Mutating a nanobody against a bacterial phosphatase domain

The starting design was a 121-residue nanobody that sat side-on against a phosphotyrosine protein phosphatase I domain-containing protein from a Syntrophobacteraceae bacterium. The structures and binding effects described here, however plausible, were computed and never measured. Residues are numbered sequentially along each chain, without an antibody numbering scheme.

Target sequence: MDEVQRKILFVCYGNACRSIMAEALARHYLGSSIQAASAGIAPLGHIPENTLLVLEELEVPSMGLHSKSIDAVPLDRFDCIINLSDMPLQAFIPRRFHDKVVDCHIQDPFGGSLDTYRKTRDLIEQVITNKLSGW

Starting nanobody sequence: QVQLVESGGGSVQAGGSLRLSCAASGYTLSDAAVAWFRQAPGKGDERVAVIVYSRGLINYADSVKGRFTISQDNAKNTVYLQMNSLKPEDTALYYCASAPLYGDFTSKANWGQGTQVTVSS

The nanobody's framework covered the target from Ala91 to Arg95, using Phe37, Asp45, Arg47 and Trp111, and Arg47 also formed a salt bridge with target Asp71. CDR2 reached target Tyr13, Asp86, Met87 and Phe92. CDR1 and CDR3 met at target Pro88, with CDR3 extending to Gln90 and Asp103. Each variant was made from the best design so far, called the parent.

The first variant was L57Q, in CDR2, where the leucine rested against target Tyr13. Modelling placed its binding below the parent's. The glutamine kept the contact and added a hydrogen bond to Tyr13, but this may not have repaid the cost of taking a polar amide out of water. Leucine stayed.

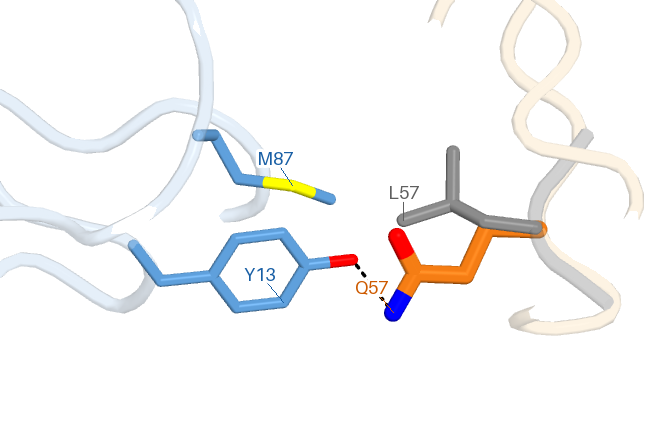
L57Q is shown with target Tyr13 and Met87, with the old side chain gray, the new one orange and target residues blue. Throughout, dashed lines are the polar contacts of just the one model drawn; the discussion ignores those that don't recur across predictions.

P100L replaced a CDR3 proline that only grazed target Pro88. Set against the parent, this variant was predicted to be the superior binder, and it became the new parent. The leucine also just grazed Pro88, and nanobody Ala33 lost its contact with that residue, so the contacts did not explain the gain. Removing proline's backbone constraint may have let the loop settle differently.

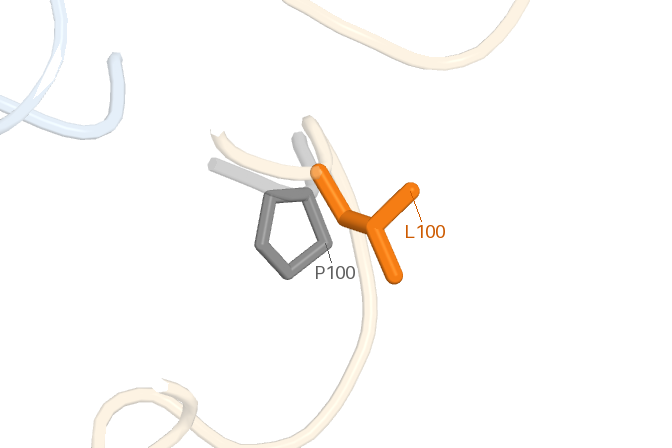
P100L is shown, with no target residue close enough to be drawn.

T106G removed the side chain of a CDR3 threonine that had no stable contact with the target. Carrying it, the nanobody was predicted to bind worse than the parent. Glycine made no stable contact either, so any cause was probably indirect, such as a change in loop flexibility. The mutation was set aside.

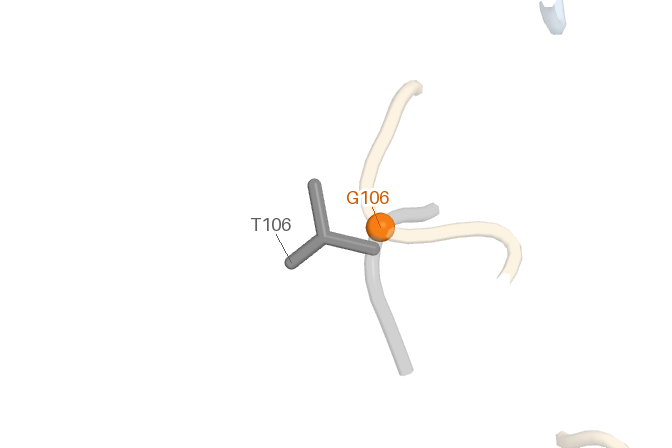
T106G is shown, with no target residue within drawing range.

A35I enlarged a CDR1 alanine that lay just within reach of target Ala91. Predicted binding worsened greatly, and alanine was retained. The isoleucine did press against Ala91, but nanobody Phe37, Arg55 and Ala109 lost their contacts with target Ala91, Met87 and Gln90, respectively. A branched side chain in this tight spot probably propped the surfaces apart.

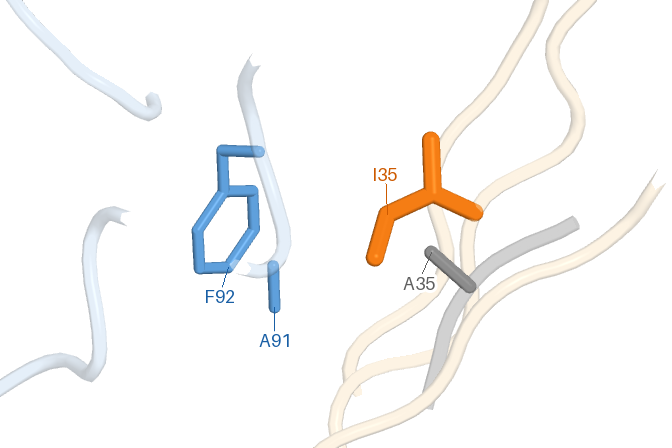
A35I is shown with target Ala91 and Phe92.

V50I + L57F + L100P + F105M changed CDR2 and CDR3 together. In the parent, Val50 met target Phe92, Leu57 met Tyr13, Leu100 grazed Pro88 and Phe105 lay against Asp103. Predicted affinity fell, and the parent stood. Ile50 kept Phe92, and Phe57 spread across target Tyr13, Ile41, Ala42 and Phe92, while Pro100 still grazed Pro88 and Met105 made no lasting contact. Restoring the proline may have undone the earlier gain, although no mutation could be singled out.

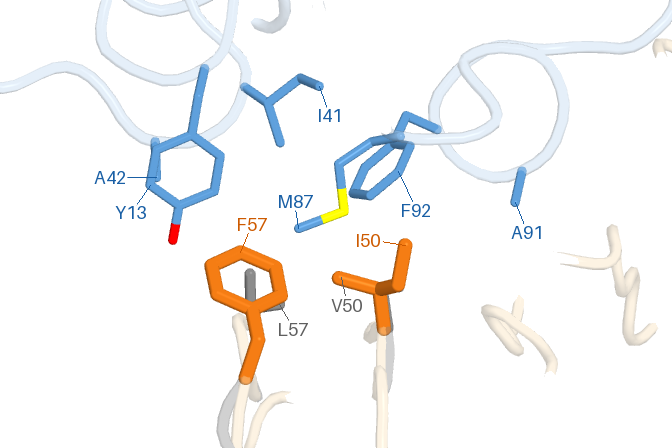
L57F and V50I are shown with target Tyr13, Ile41, Ala42, Met87, Ala91 and Phe92.

R55I + L57Y + A99L + F105L replaced CDR2's Arg55, which formed a salt bridge with target Asp86 and leaned on Met87. The other old residues, Leu57, Ala99 and Phe105, touched target Tyr13, Pro88 and Asp103, respectively. Given these mutations, the variant was expected to fall far short of the parent, and it was dropped. It could not be placed reliably on the target, so its contacts were unknown. Loss of the salt bridge and crowding at Pro88 were both possible causes.

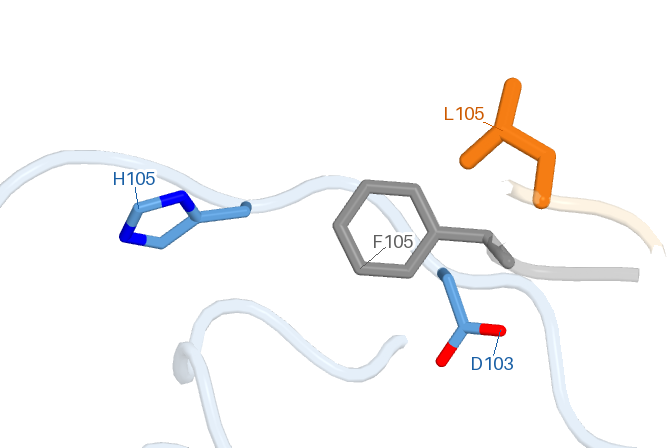
F105L is shown with target Asp103 and His105, with the variant laid onto the earlier design's pose.

A33F + L57E + L100V + F105Y involved every CDR. Ala33 now sat against target Phe92, Leu57 against Tyr13 and Phe105 against Asp103, while Leu100 brushed Pro88. Modelling put this variant's binding far below the parent's, again without a trustworthy binding position. A large ring in alanine's place or a charge in leucine's could have been disruptive, but their effects could not be separated. None of the mutations was kept.

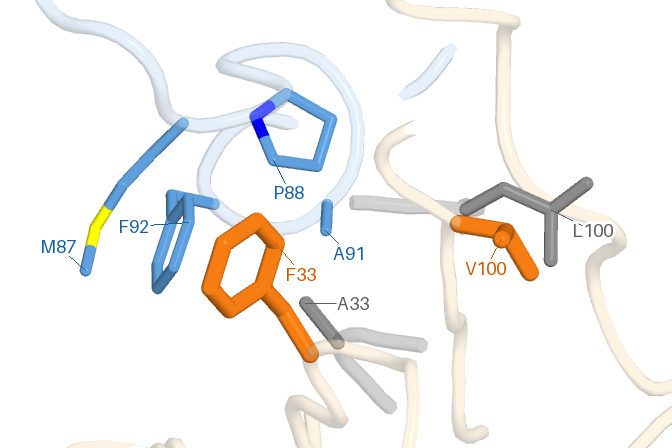
A33F and L100V are shown with target Met87, Pro88, Ala91 and Phe92.

L57Y, on its own, put an aromatic ring in place of the leucine beside target Tyr13. Compared with the parent, its predicted binding was inferior. The tyrosine left Tyr13, hydrogen-bonded to the backbone of target Ile41 and touched Ala42. As with glutamine, a new hydrogen bond brought no benefit, suggesting that a moderately sized nonpolar side chain suited this position better. Leucine remained.

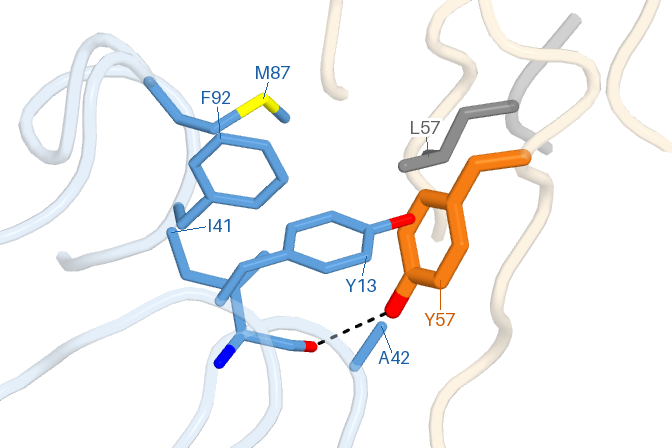
L57Y is shown with target Tyr13, Ile41, Ala42, Met87 and Phe92.

V50Q + L57F + F105K + A109V altered residues that touched target Phe92, Tyr13, Asp103 and Gln90, respectively. With these mutations, the nanobody was predicted to bind far worse, and the parent was kept. Gln50 stayed on Phe92 and hydrogen-bonded to the backbone of target Ile41, Phe57 shifted to Ile41 and Ala42, and Val109 met Gln90 and Ala91. Lys105 only skimmed target Ser85 and Asp103, forming no salt bridge. Burying a polar group beside Phe92 may have been costly, though that mutation was never isolated.

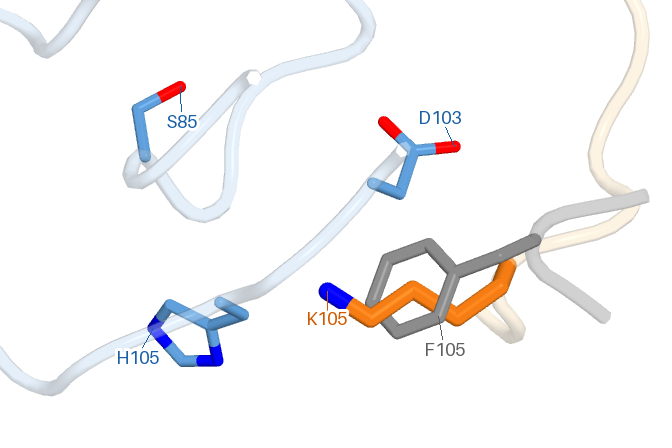
F105K is shown with target Ser85, Asp103 and His105.

L101I swapped a CDR3 leucine resting on target Pro88 for its isomer. Computed binding worsened, and the mutation was discarded. The isoleucine only brushed target Asp86 and Pro88, and nanobody Ala109 lost Gln90. Since the two side chains are similarly hydrophobic, the difference probably lay in how their shapes fitted this version of the loop.

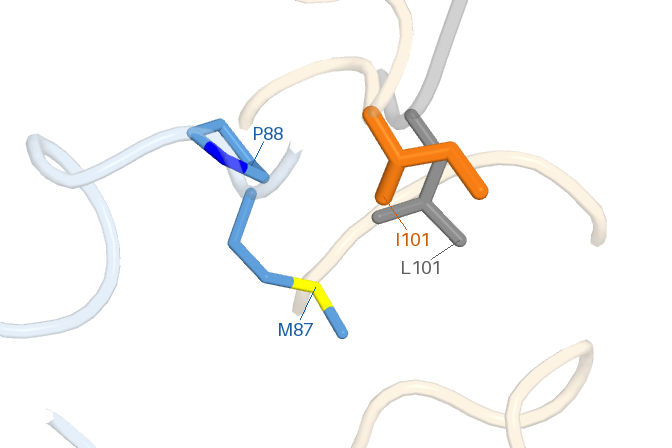
L101I is shown with target Met87 and Pro88.

R55T changed only the arginine that paired with target Asp86 and lay along Met87. Predicted affinity fell steeply, so arginine stayed. The short, neutral threonine made only faint contact with target Tyr13 and Met87. New contacts from nanobody Asp45 to target Arg96 and from nanobody Val52 to Phe92 did not compensate. Arginine apparently supplied both the charge for Asp86 and a long stalk to cover Met87, consistent with the earlier result for the variant containing R55I.

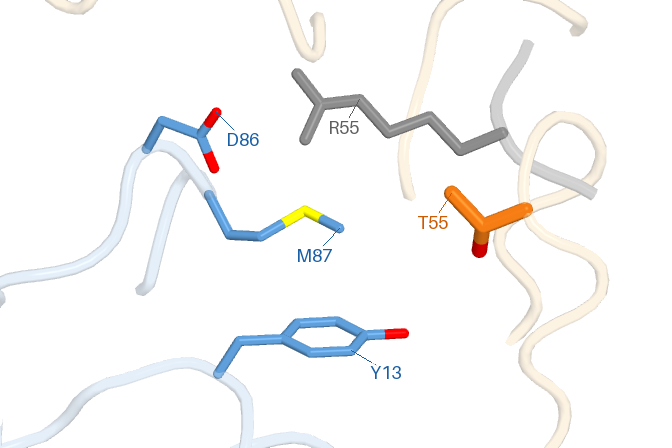
R55T is shown with target Tyr13, Asp86 and Met87.

A109L lengthened the CDR3 alanine that touched target Gln90. The variant was expected to surpass the parent in binding, and it was carried forward. The leucine covered both Gln90 and Ala91 on the target helix, probably filling space that alanine had left open. Nanobody Ala33 regained Pro88 and Ala35 settled against Ala91. Nanobody Phe37 exchanged target Ala91 and Ile93 for His98, and Leu57 left Tyr13.

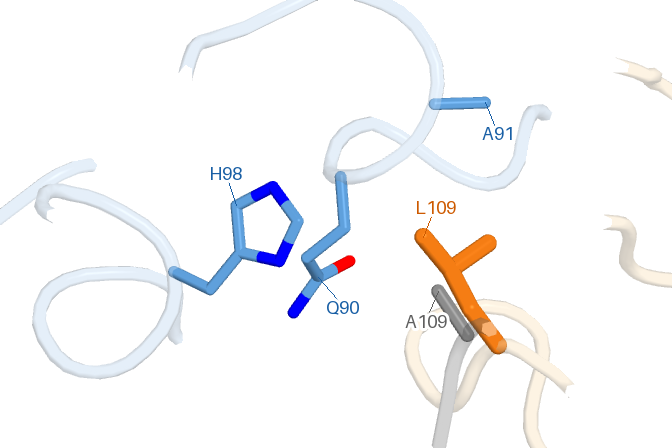
A109L is shown with target Gln90, Ala91 and His98.

L101V + Y102G + F105E + T106G reworked the middle of CDR3. In the parent, Leu101 rested on target Pro88 and Tyr102 had no stable contact, while Phe105 grazed Asp103 and Thr106 grazed Pro88 and Asp103. Modelling placed the variant's binding above the parent's, making it the new parent. Nanobody Val101 now met target Met87, and Gly102 formed a backbone-to-backbone hydrogen bond with Asp86. Glu105 had no lasting contact and Gly106 remained marginal. The gain came despite the loss of nanobody Asp45's salt bridge to target Arg96 and Ser107's hydrogen bond to Gln90.

Glycine may have let the backbone approach Asp86, but the credit belonged to the whole set. T106G had been unfavorable alone in an earlier parent, so either its effect depended on its surroundings or the other mutations outweighed it.

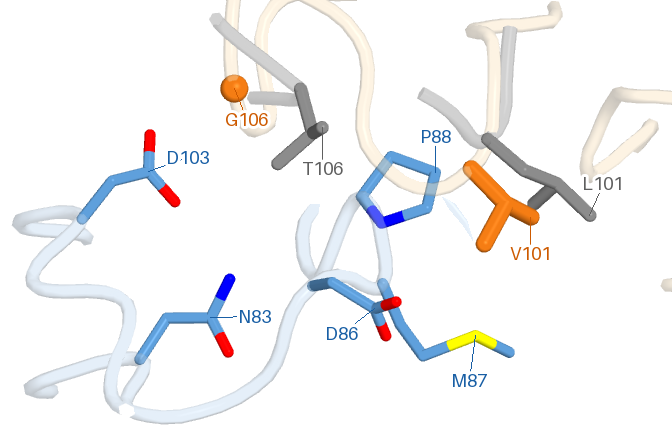
L101V and T106G are shown with target Asn83, Asp86, Met87, Pro88 and Asp103.

L57V + L100M + G102Y + S107R came next. Leu57 now touched target Phe92, Leu100 brushed Pro88 and Gly102 held the backbone bond to Asp86. Ser107, in CDR3, hydrogen-bonded to target Asn83, Asp103 and the backbone of Leu89, and nestled against Pro88 and Gln90. Set against the parent, the variant was predicted to be inferior, and it was not kept. Val57 met Tyr13 and Phe92, and Met100 still brushed Pro88. Tyr102 lost the backbone bond, and Arg107 merely skimmed Gln90 and Asp103. Arginine was probably too large for serine's polar niche, and either loss of hydrogen bonding could have contributed.

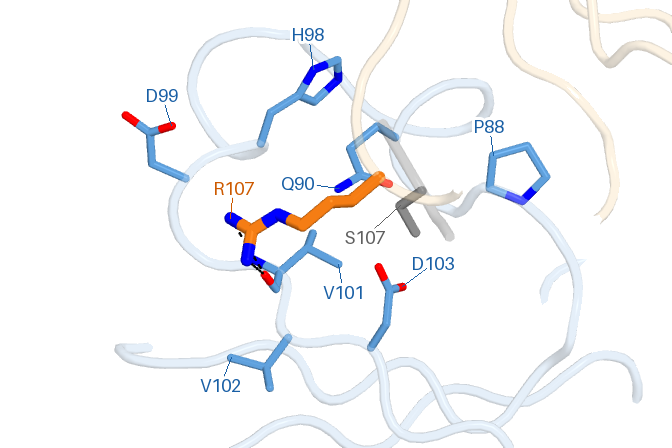
S107R is shown with nearby target residues, including Pro88, Gln90, His98 and Asp103.

L109T put a smaller, polar side chain in place of the leucine covering target Gln90 and Ala91. Carrying it, the nanobody was predicted to bind far worse, and leucine was retained. Threonine kept Gln90 but lost Ala91, while nanobody Ala35, Phe37 and Ser107 lost their links to target Ala91, His98 and Asn83, respectively. Together with A109L, this suggested that leucine's nonpolar reach helped seat the surrounding interface. Touching Ala91 was no guarantee, since valine had done so in an unfavorable combination.

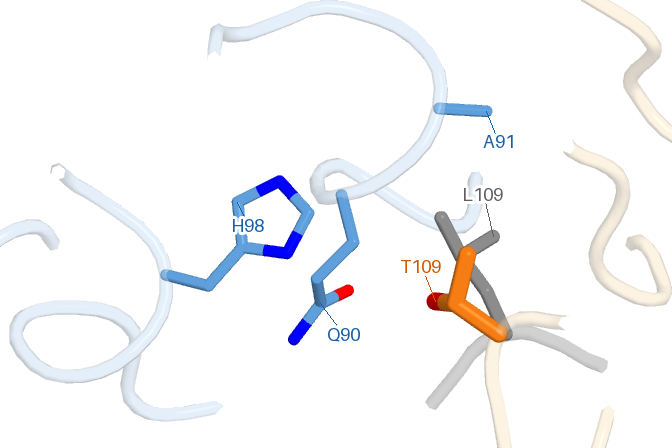
L109T is shown with target Gln90, Ala91 and His98.

K108L replaced a CDR3 lysine that lightly touched target Gln90. Predicted binding held about level, and the parent was kept. Leucine touched Gln90 just as lightly, and renewed contacts from nanobody Phe37 to Ala91 and from Asp45 to Pro94 and Arg96 brought no clear benefit. This position probably lay too far toward the edge for its chemistry to matter much.

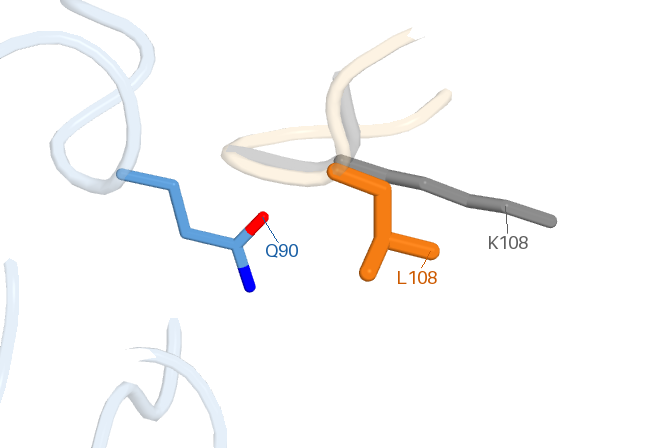
K108L is shown with target Gln90.

The best design overall carried P100L + L101V + Y102G + F105E + T106G + A109L, all in CDR3. It was predicted to bind far better than the starting design, with a confidently modelled interface.

Final nanobody sequence: QVQLVESGGGSVQAGGSLRLSCAASGYTLSDAAVAWFRQAPGKGDERVAVIVYSRGLINYADSVKGRFTISQDNAKNTVYLQMNSLKPEDTALYYCASALVGGDEGSKLNWGQGTQVTVSS

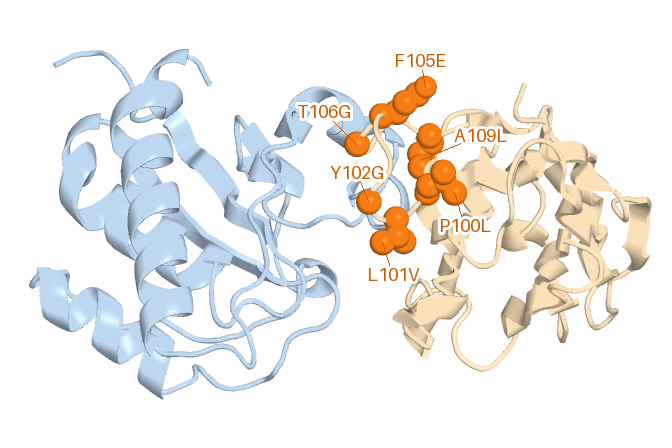
The final complex is shown with the target pale blue, the nanobody pale orange and the side chains that differ from the start as orange spheres.

The predictions favored a binder that closely followed the target from Asp86 to Phe92. The clearest preferences were arginine at nanobody position 55, pairing with Asp86 and covering Met87, and leucine at 109, spanning Gln90 and Ala91. They also favored a small residue at 35, facing Ala91, and leucine at 57 and, for less clear reasons, at 100. Nanobody Ala33, Val50, Val52 and Ala99 completed the nonpolar cover over Met87, Pro88 and Phe92, while Phe37 and Trp111 met target His98. Serine at 107 and glycine at 102 supplied hydrogen bonds in the favored design, although neither was tested alone. The changes to avoid, by these predictions, were added bulk at 35, loss of the arginine at 55, a short polar residue at 109, and trading the leucine at 57 for a hydrogen bond.